# Reshaping a minibinder against a DciA family protein

The starting design is a 73-residue, three-helix minibinder: SEEEAEEIYEEYKARLEELLDEEMTEEVLKLATILNKETRKESPYLSEASYKRIIAKQALDIVEELAEEMENQ

Its target is a partial Dna[CI] antecedent (DciA family) protein from Candidatus Erwinia haradaeae: MRDHQPQLAQSFLEKAQKKSILQYIYQRITILNEVRLLSYKVIPESLHPWYNIANIHQNTLILNAANANYLMCLHYEKSNLLKTLQEKLLPSLKFIHIRIDPTITTQAAKITQDHHDRFYIDSE

Predicted complex (target, then binder):
Amino acid sequence: MRDHQPQLAQSFLEKAQKKSILQYIYQRITILNEVRLLSYKVIPESLHPWYNIANIHQNTLILNAANANYLMCLHYEKSNLLKTLQEKLLPSLKFIHIRIDPTITTQAAKITQDHHDRFYIDSE
Amino acid sequence: SEEEAEEIYEEYKARLEELLDEEMTEEVLKLATILNKETRKESPYLSEASYKRIIAKQALDIVEELAEEMENQ
């Protein structure tokens, strides 16, 4: 935080800027969620719990993958995903970047527990 | 773990409050939660703590980029 944090916050929170901030949040989250839903039509269902849409910045879509194995799986889907997004939602999109986010592994552990109760994943 | 997700959520919320104020942070997180209702239905396996963390991170990334853009023009 800069030594002018109260001044910066006040600049953001000026009357017109408050409305602008909420509108910006609305637009950005809406598009990220549309990207996520469209990605489910391209990316195999088995991968859906193991990635999320992090952000779009400078015509680059940033994906988080649970680990290096899922990063590799998603890597093979990049060109199809990029093409689909360019055609249907984001014509200016240029790149997809995939990075590892360990917090997705916490989500994966819960899913594995639920599936283990019904079926043994490796041998069934 | 859920405890880990809750700790991370509080970190993200505190960083939002540094850029905004407490009232605006609550409005942003409320809006983000509303906008993510459809996505939440597609991810029923997520704990409430993990879901809140994801939403808070999404909101924080967007607000940080906006603040950065306003400083740089």

Binder helices 2 and 3 lie along a helical stretch of the target, covering its Ile21, Leu22, Ile25 and Ile29, while binder Glu65 forms a salt bridge with target Arg28. The loop between these helices reaches target Pro49 and Ile111.

All structures and effects described here are computed rather than measured. Each variant is made from, and compared with, the best design so far. Changed residues always belong to the binder, and the partners they touch to the target.

## The helical face

The first variant combines L35E, L46K, I62L and A67I. Leu35 rests on target Tyr26 and Ile29, Leu46 on Gln107, and Ile62 on a patch running from Tyr24 to Leu32. The variant's predicted grip is far looser than before. The binder shifts, Glu35 hydrogen-bonds to Tyr26, and Leu62 loses Tyr24 and Ile25. Poorer packing and added charge near nonpolar surfaces may both contribute.

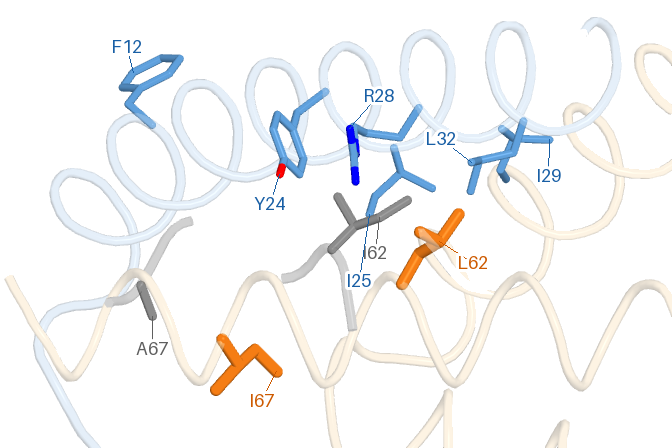
I62L and A67I with target Tyr24, Ile25, Arg28 and Ile29; old side chains are gray, new ones orange and target residues blue. These views use one predicted model apiece and draw its polar contacts as dashes; the text counts only contacts that most of the models share.

Next come E27W and I54Q. Glu27 lies against target Leu22, and Ile54 grazes Gln107. The pair has essentially no predicted effect on binding. Trp27 still meets only Leu22, so its large ring apparently finds little extra to hold.

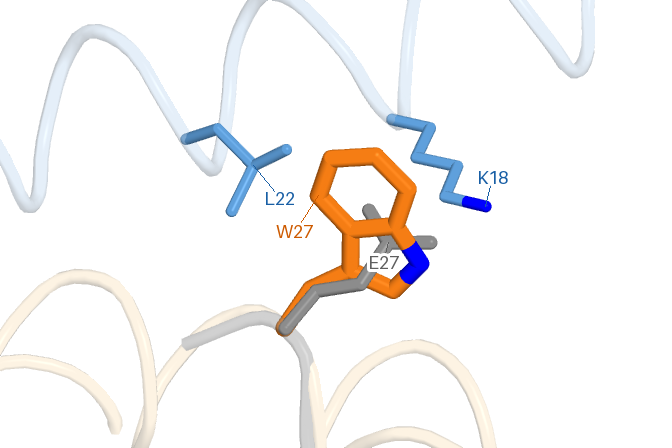
E27W beside target Lys18 and Leu22.

S43F, Y45Q and L66S replace a serine near target Arg36 and Tyr40, a tyrosine on Pro49 and Ile111, and a leucine on Ile21 and Tyr24. In the prediction, the set seems binding-neutral. The binder moves, and Phe43 takes over Pro49 as Gln45 withdraws, perhaps offsetting the loss. The starting design stays.

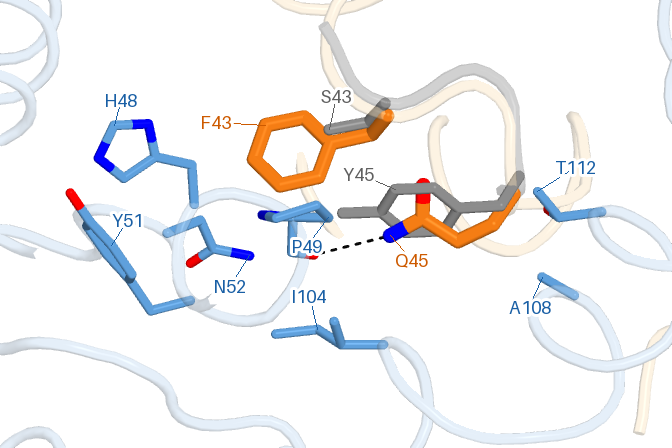
Y45Q and S43F near target His48 and Pro49, with the old binder overlaid on the new pose.

D21S, L35H and T39M alter a faint contact with target Leu13, a leucine on Tyr26 and Ile29, and a threonine on Arg36. For this variant, predicted binding is higher. In a shifted pose, His35 hydrogen-bonds to Tyr26 and touches Thr30, while Met39 stretches over Asn33, Glu34 and Leu37. A polar ring and a longer, flexible chain plausibly suit this partly polar surface. All three changes carry forward.

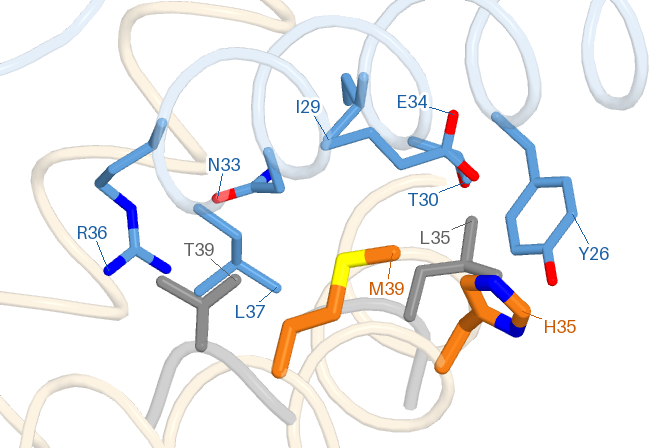
L35H and T39M among target Tyr26, Thr30, Asn33 and Leu37.

S1D, M39F, D61E and L66A follow. Besides Met39, they replace Ser1, which has no steady partner, Asp61 near target Arg99, and Leu66 on Tyr24. The variant is predicted to be strongly affinity-lowering. Glu61 gains a salt bridge to Arg99, but Phe39 moves to Arg36 and Asn52 as the binder shifts. A rigid ring may fit poorly where methionine lay.

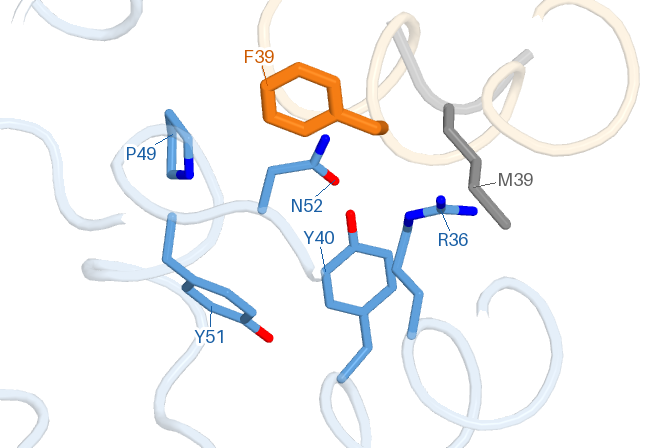
M39F near target Arg36 and Asn52, with the old binder overlaid on the new pose.

Another variant combines S47T, D61E and I62L. Of the old residues, only Ile62 is firmly engaged, on target Tyr24, Ile25 and Arg28. The modelled grip is much looser. The Arg99 salt bridge appears again, but Leu62 trades Tyr24 for Ile29, and binder Met39 leaves Asn33 and Leu37. Either leucine's different branching or the new bridge could be pulling the helices out of place.

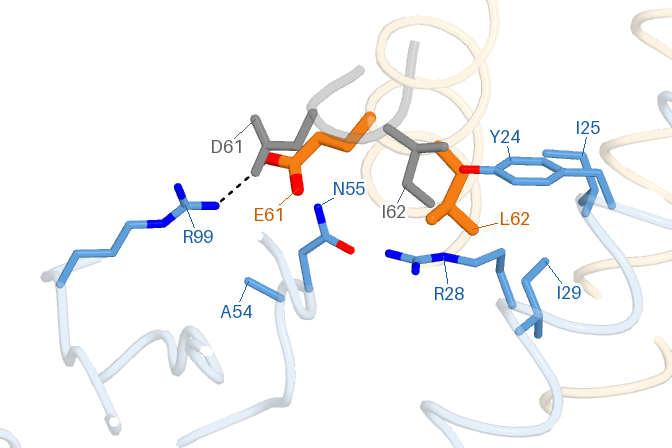
I62L and D61E with target Tyr24, Arg28, Ile29 and Arg99.

## The loop and its flanking helices

Y45F and L46K change a tyrosine on target His48 and Pro49 and a leucine that brushes Arg36. The pair is computed to be highly unfavorable. Phe45 keeps only Pro49, and Lys46 finds no firm partner. Lysine's charge may be unwelcome near Arg36.

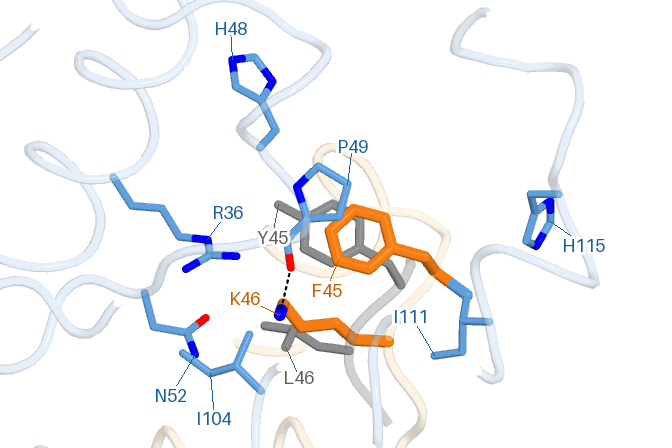
Y45F and L46K near target Arg36, His48 and Pro49.

With L31Y, R40K and Y51K, the outgoing Leu31 and Arg40 lightly touch target Tyr26 and Arg36 respectively, while Tyr51 lies against Arg36. In the prediction, the set seems to hurt binding. Tyr31 hydrogen-bonds to Thr30 and covers Tyr26, but binder His35 loses its packing there, and neither lysine holds a contact. Crowding at position 31 or losing the ring at 51 could be responsible.

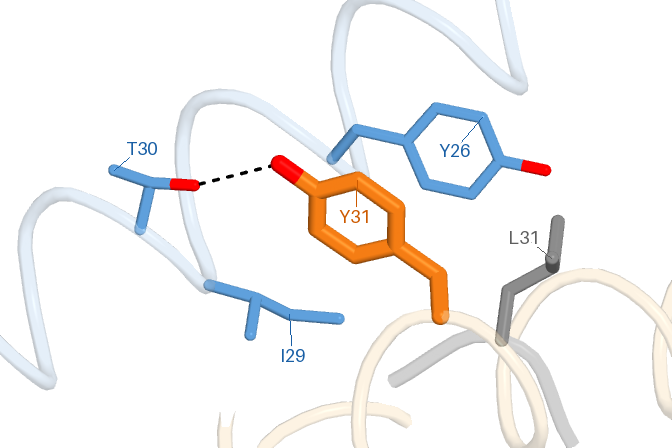
L31Y with target Tyr26, Ile29 and Thr30.

A32L, M39V and R53Q affect contacts with target Ile29, the Asn33 to Leu37 patch, and Thr103, in that order. Here predicted binding is far lower. Leu32 stays on Ile29 while binder Ile55 loses it, Val39 gives up Glu34, and Gln53 hydrogen-bonds to Thr106 instead. These modest rearrangements do not clearly explain so large a drop.

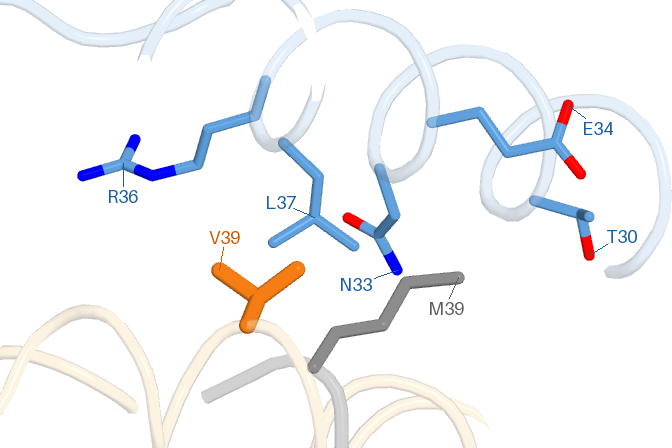
M39V beside target Asn33, Glu34 and Leu37.

Next are E2H, R40Q, S43W and A59L. Ser43 hydrogen-bonds to target Arg36 and Tyr40, whereas the others touch little or nothing. The variant is modelled as affinity-lowering. Trp43 gives up those bonds to lie on His48, and Leu59 meets Ile29 as binder Ile55 leaves it. The added bulk may displace existing contacts.

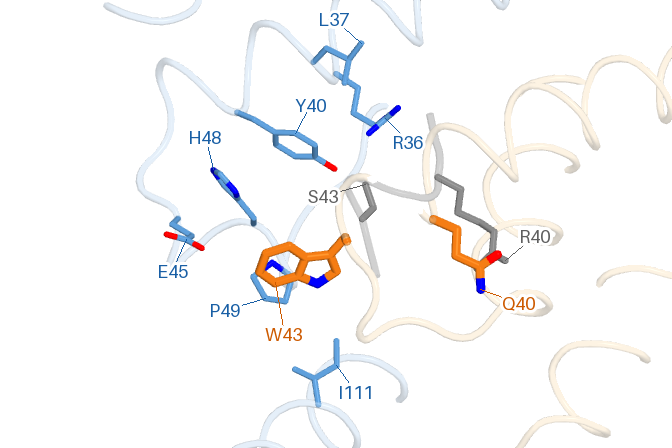
S43W and R40Q near target Arg36, Tyr40 and His48.

L46K and I54T replace the leucine near target Arg36 and an isoleucine on Asn52. The predicted grip is far looser. Lys46 only skims Pro49 and Gln107, and Thr54 has no lasting partner. L46K keeps appearing in large predicted losses, which casts suspicion on it, although it always has companions.

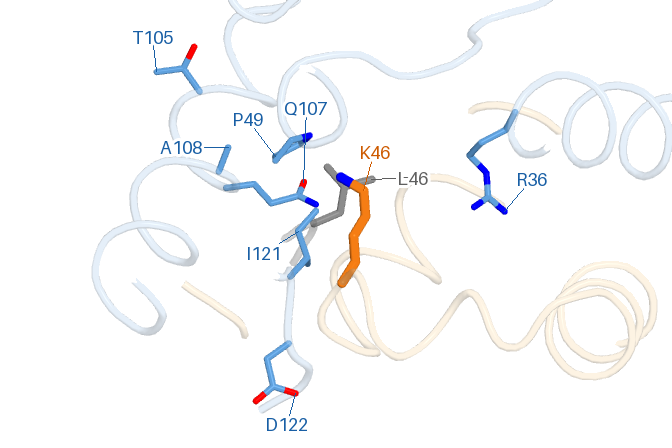
L46K with target Arg36, Pro49 and Gln107.

N36H, S43I, Y45L and D61L remove the serine bonded to target Arg36 and Tyr40, the ring on His48 and Pro49, and two lightly engaged polar residues. The prediction is strongly unfavorable. The binder cannot be placed reliably, so its new contacts and the cause are unknown.

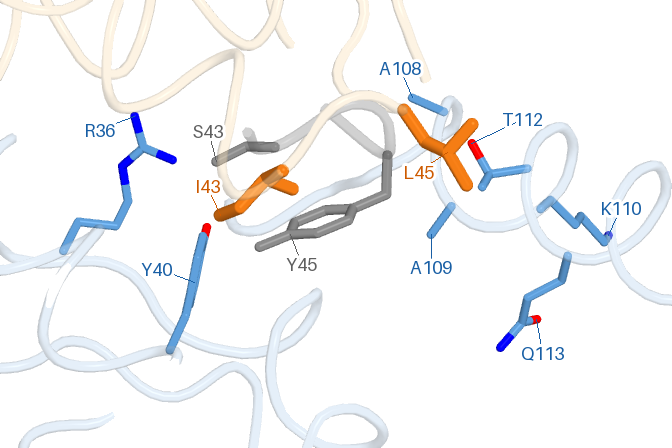
Y45L and S43I overlaid on the earlier design's pose, near target Arg36 and Tyr40.

S1N, A5E and Y45F change two residues without steady partners and the tyrosine on target His48 and Pro49. As modelled, the set seems binding-neutral, and it is not kept. Glu5 reaches Thr106 and the Gln107 backbone, while Phe45 nestles among Tyr40, His48, Pro49 and Ile111. The tyrosine's hydroxyl looks dispensable, further implicating L46K in the earlier pairing.

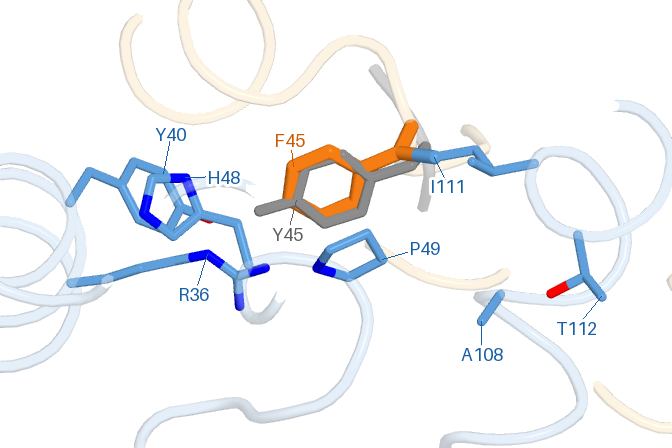
Y45F among target Tyr40, His48, Pro49 and Ile111.

Y45M, Y51W, K52F and M70A replace that same tyrosine, the tyrosine on target Arg36, an unengaged lysine, and a methionine grazing Ile21. For this set, computed binding is higher. Met45 and Trp51 keep their predecessors' partners, while Phe52 and Ala70 make no steady contact. As the binder shifts, its Glu23 pairs with target Lys18 and its His35 bonds to the Tyr26 backbone. The gain may come from this reseating, and all four changes carry forward.

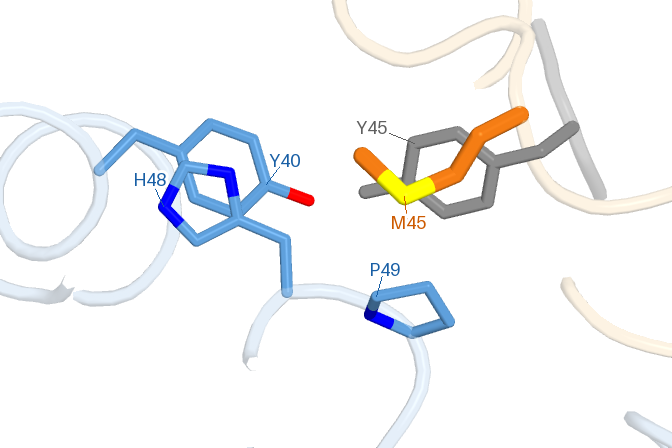
Y45M near target Tyr40, His48 and Pro49, with the old binder overlaid on the new pose.

## Along the target from Leu22 to Arg36

E27M, M39R and L66K alter residues lying on target Leu22, on Asn33 and Leu37, and on Tyr24 and Ile25. The variant is predicted to be affinity-preserving and is set aside. Met27 keeps Leu22 and Lys66 keeps Tyr24. Arg39 hydrogen-bonds to Asn33 and the Ile29 backbone, perhaps balancing repulsion from nearby Arg36.

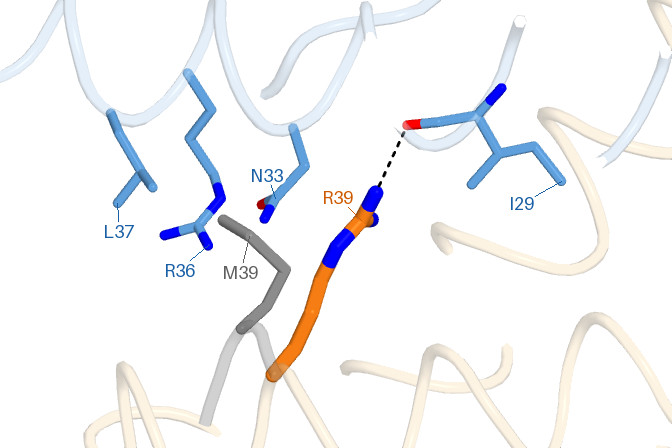
M39R with target Ile29, Asn33, Arg36 and Leu37.

E42K and Q58D come next. Glu42 rests on target Leu37, while Gln58 touches Leu32 and bonds to the Ile53 backbone. The expected grip is about as tight as before. Lys42 keeps Leu37, and Asp58 swaps the backbone bond for a salt bridge with Arg36, possibly an even trade. Neither change is kept.

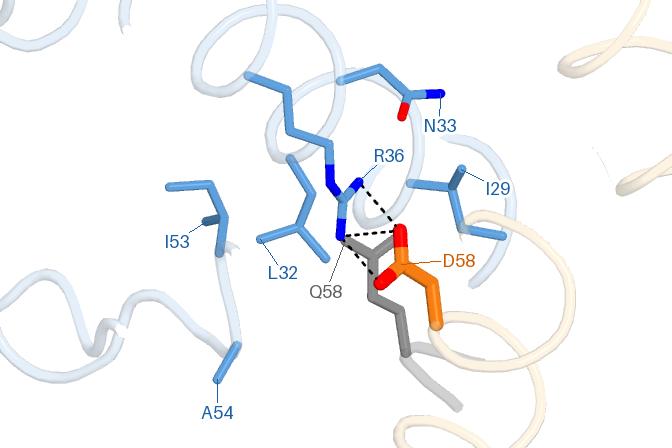
Q58D among target Leu32, Arg36 and Ile53.

S21F, S43F, I62Q and A67M replace two unengaged residues, the serine bonded to target Tyr40, and the isoleucine on Tyr24, Ile25 and Arg28. The computed effect is very unfavorable, and no dependable pose emerges. A polar glutamine on that largely nonpolar patch is one plausible cause.

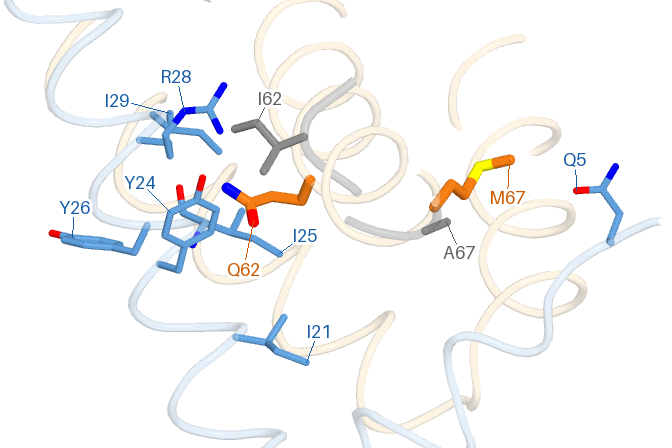
I62Q and A67M overlaid on the earlier design's pose, near target Tyr24, Ile25 and Arg28.

V28A and Q58D trim a valine that brushes target Leu22 and Ile25 and again replace the glutamine on Leu32. In the prediction, the pair seems to hurt binding severely, leaving the binder's position uncertain. Because Q58D is tolerated alongside E42K, V28A is the likelier cause, though valine's light contacts do not explain why.

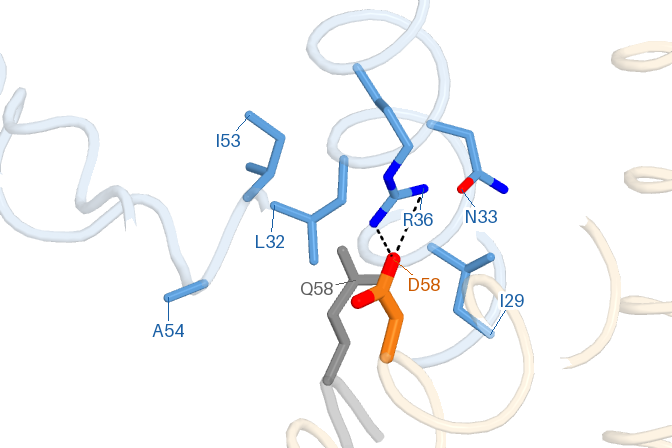
Q58D with target Leu32, Asn33, Arg36 and Ile53.

L31I and L46Y change one leucine on target Leu22, Ile25 and Tyr26 and another on Ile111. For this pair, predicted binding is higher. Ile31 retains Leu22 and Tyr26. Tyr46 lies against Pro49 and Ile111 while hydrogen-bonding to Arg36 and the Pro49 backbone. A ring with a polar tip probably suits this mixed site, although neither change is tested alone. Both are kept.

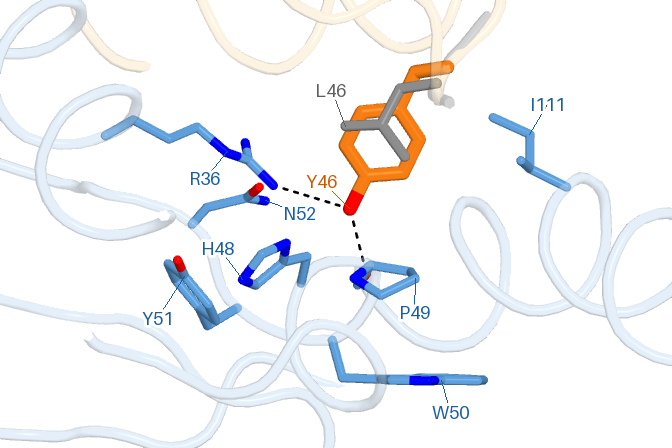
L46Y among target Arg36, Pro49 and Ile111.

## The whole interface

The best design overall carries D21S, L31I, L35H, T39M, Y45M, L46Y, Y51W, K52F and M70A. It has a confidently modelled interface and is predicted to bind far better than the start.

Its sequence is: SEEEAEEIYEEYKARLEELLSEEMTEEVLKIATIHNKEMRKESPMYSEASWFRIIAKQALDIVEELAEEAENQ

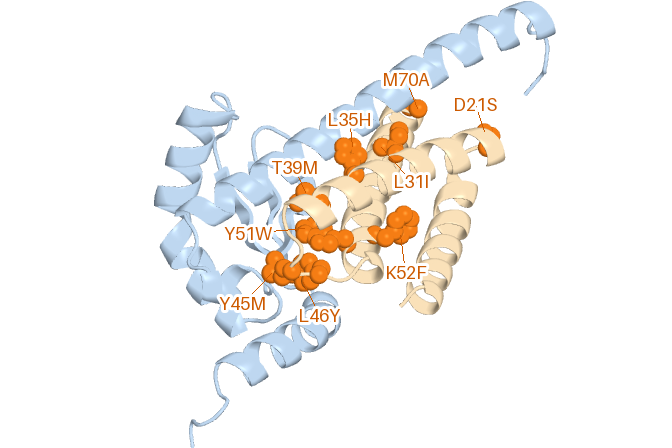
The final complex, with the target pale blue, the binder pale orange, and side chains that differ from the start as orange spheres.

The predictions favor nonpolar cover for the target's Ile21 to Ile29 stretch, supplied by binder Met24, Ile31, Ile55, Ile62 and Leu66. At its edges, binder Glu23 and Glu65 pair with target Lys18 and Arg28. Where the surface becomes more polar, they favor binder side chains that both pack and hydrogen-bond: His35, Ser43 and Tyr46. A long, flexible chain suits binder position 39, and an aromatic ring at 51 suits target Arg36. Binder positions 27, 45 and 66 appear more forgiving.

The predictions argue against lysine at binder position 46, replacing Ile62 or Asp61, shrinking Val28, and phenylalanine or valine at 39, though each warning rests on combined changes. They also suggest that a new salt bridge is worth little if existing packing is lost along with it.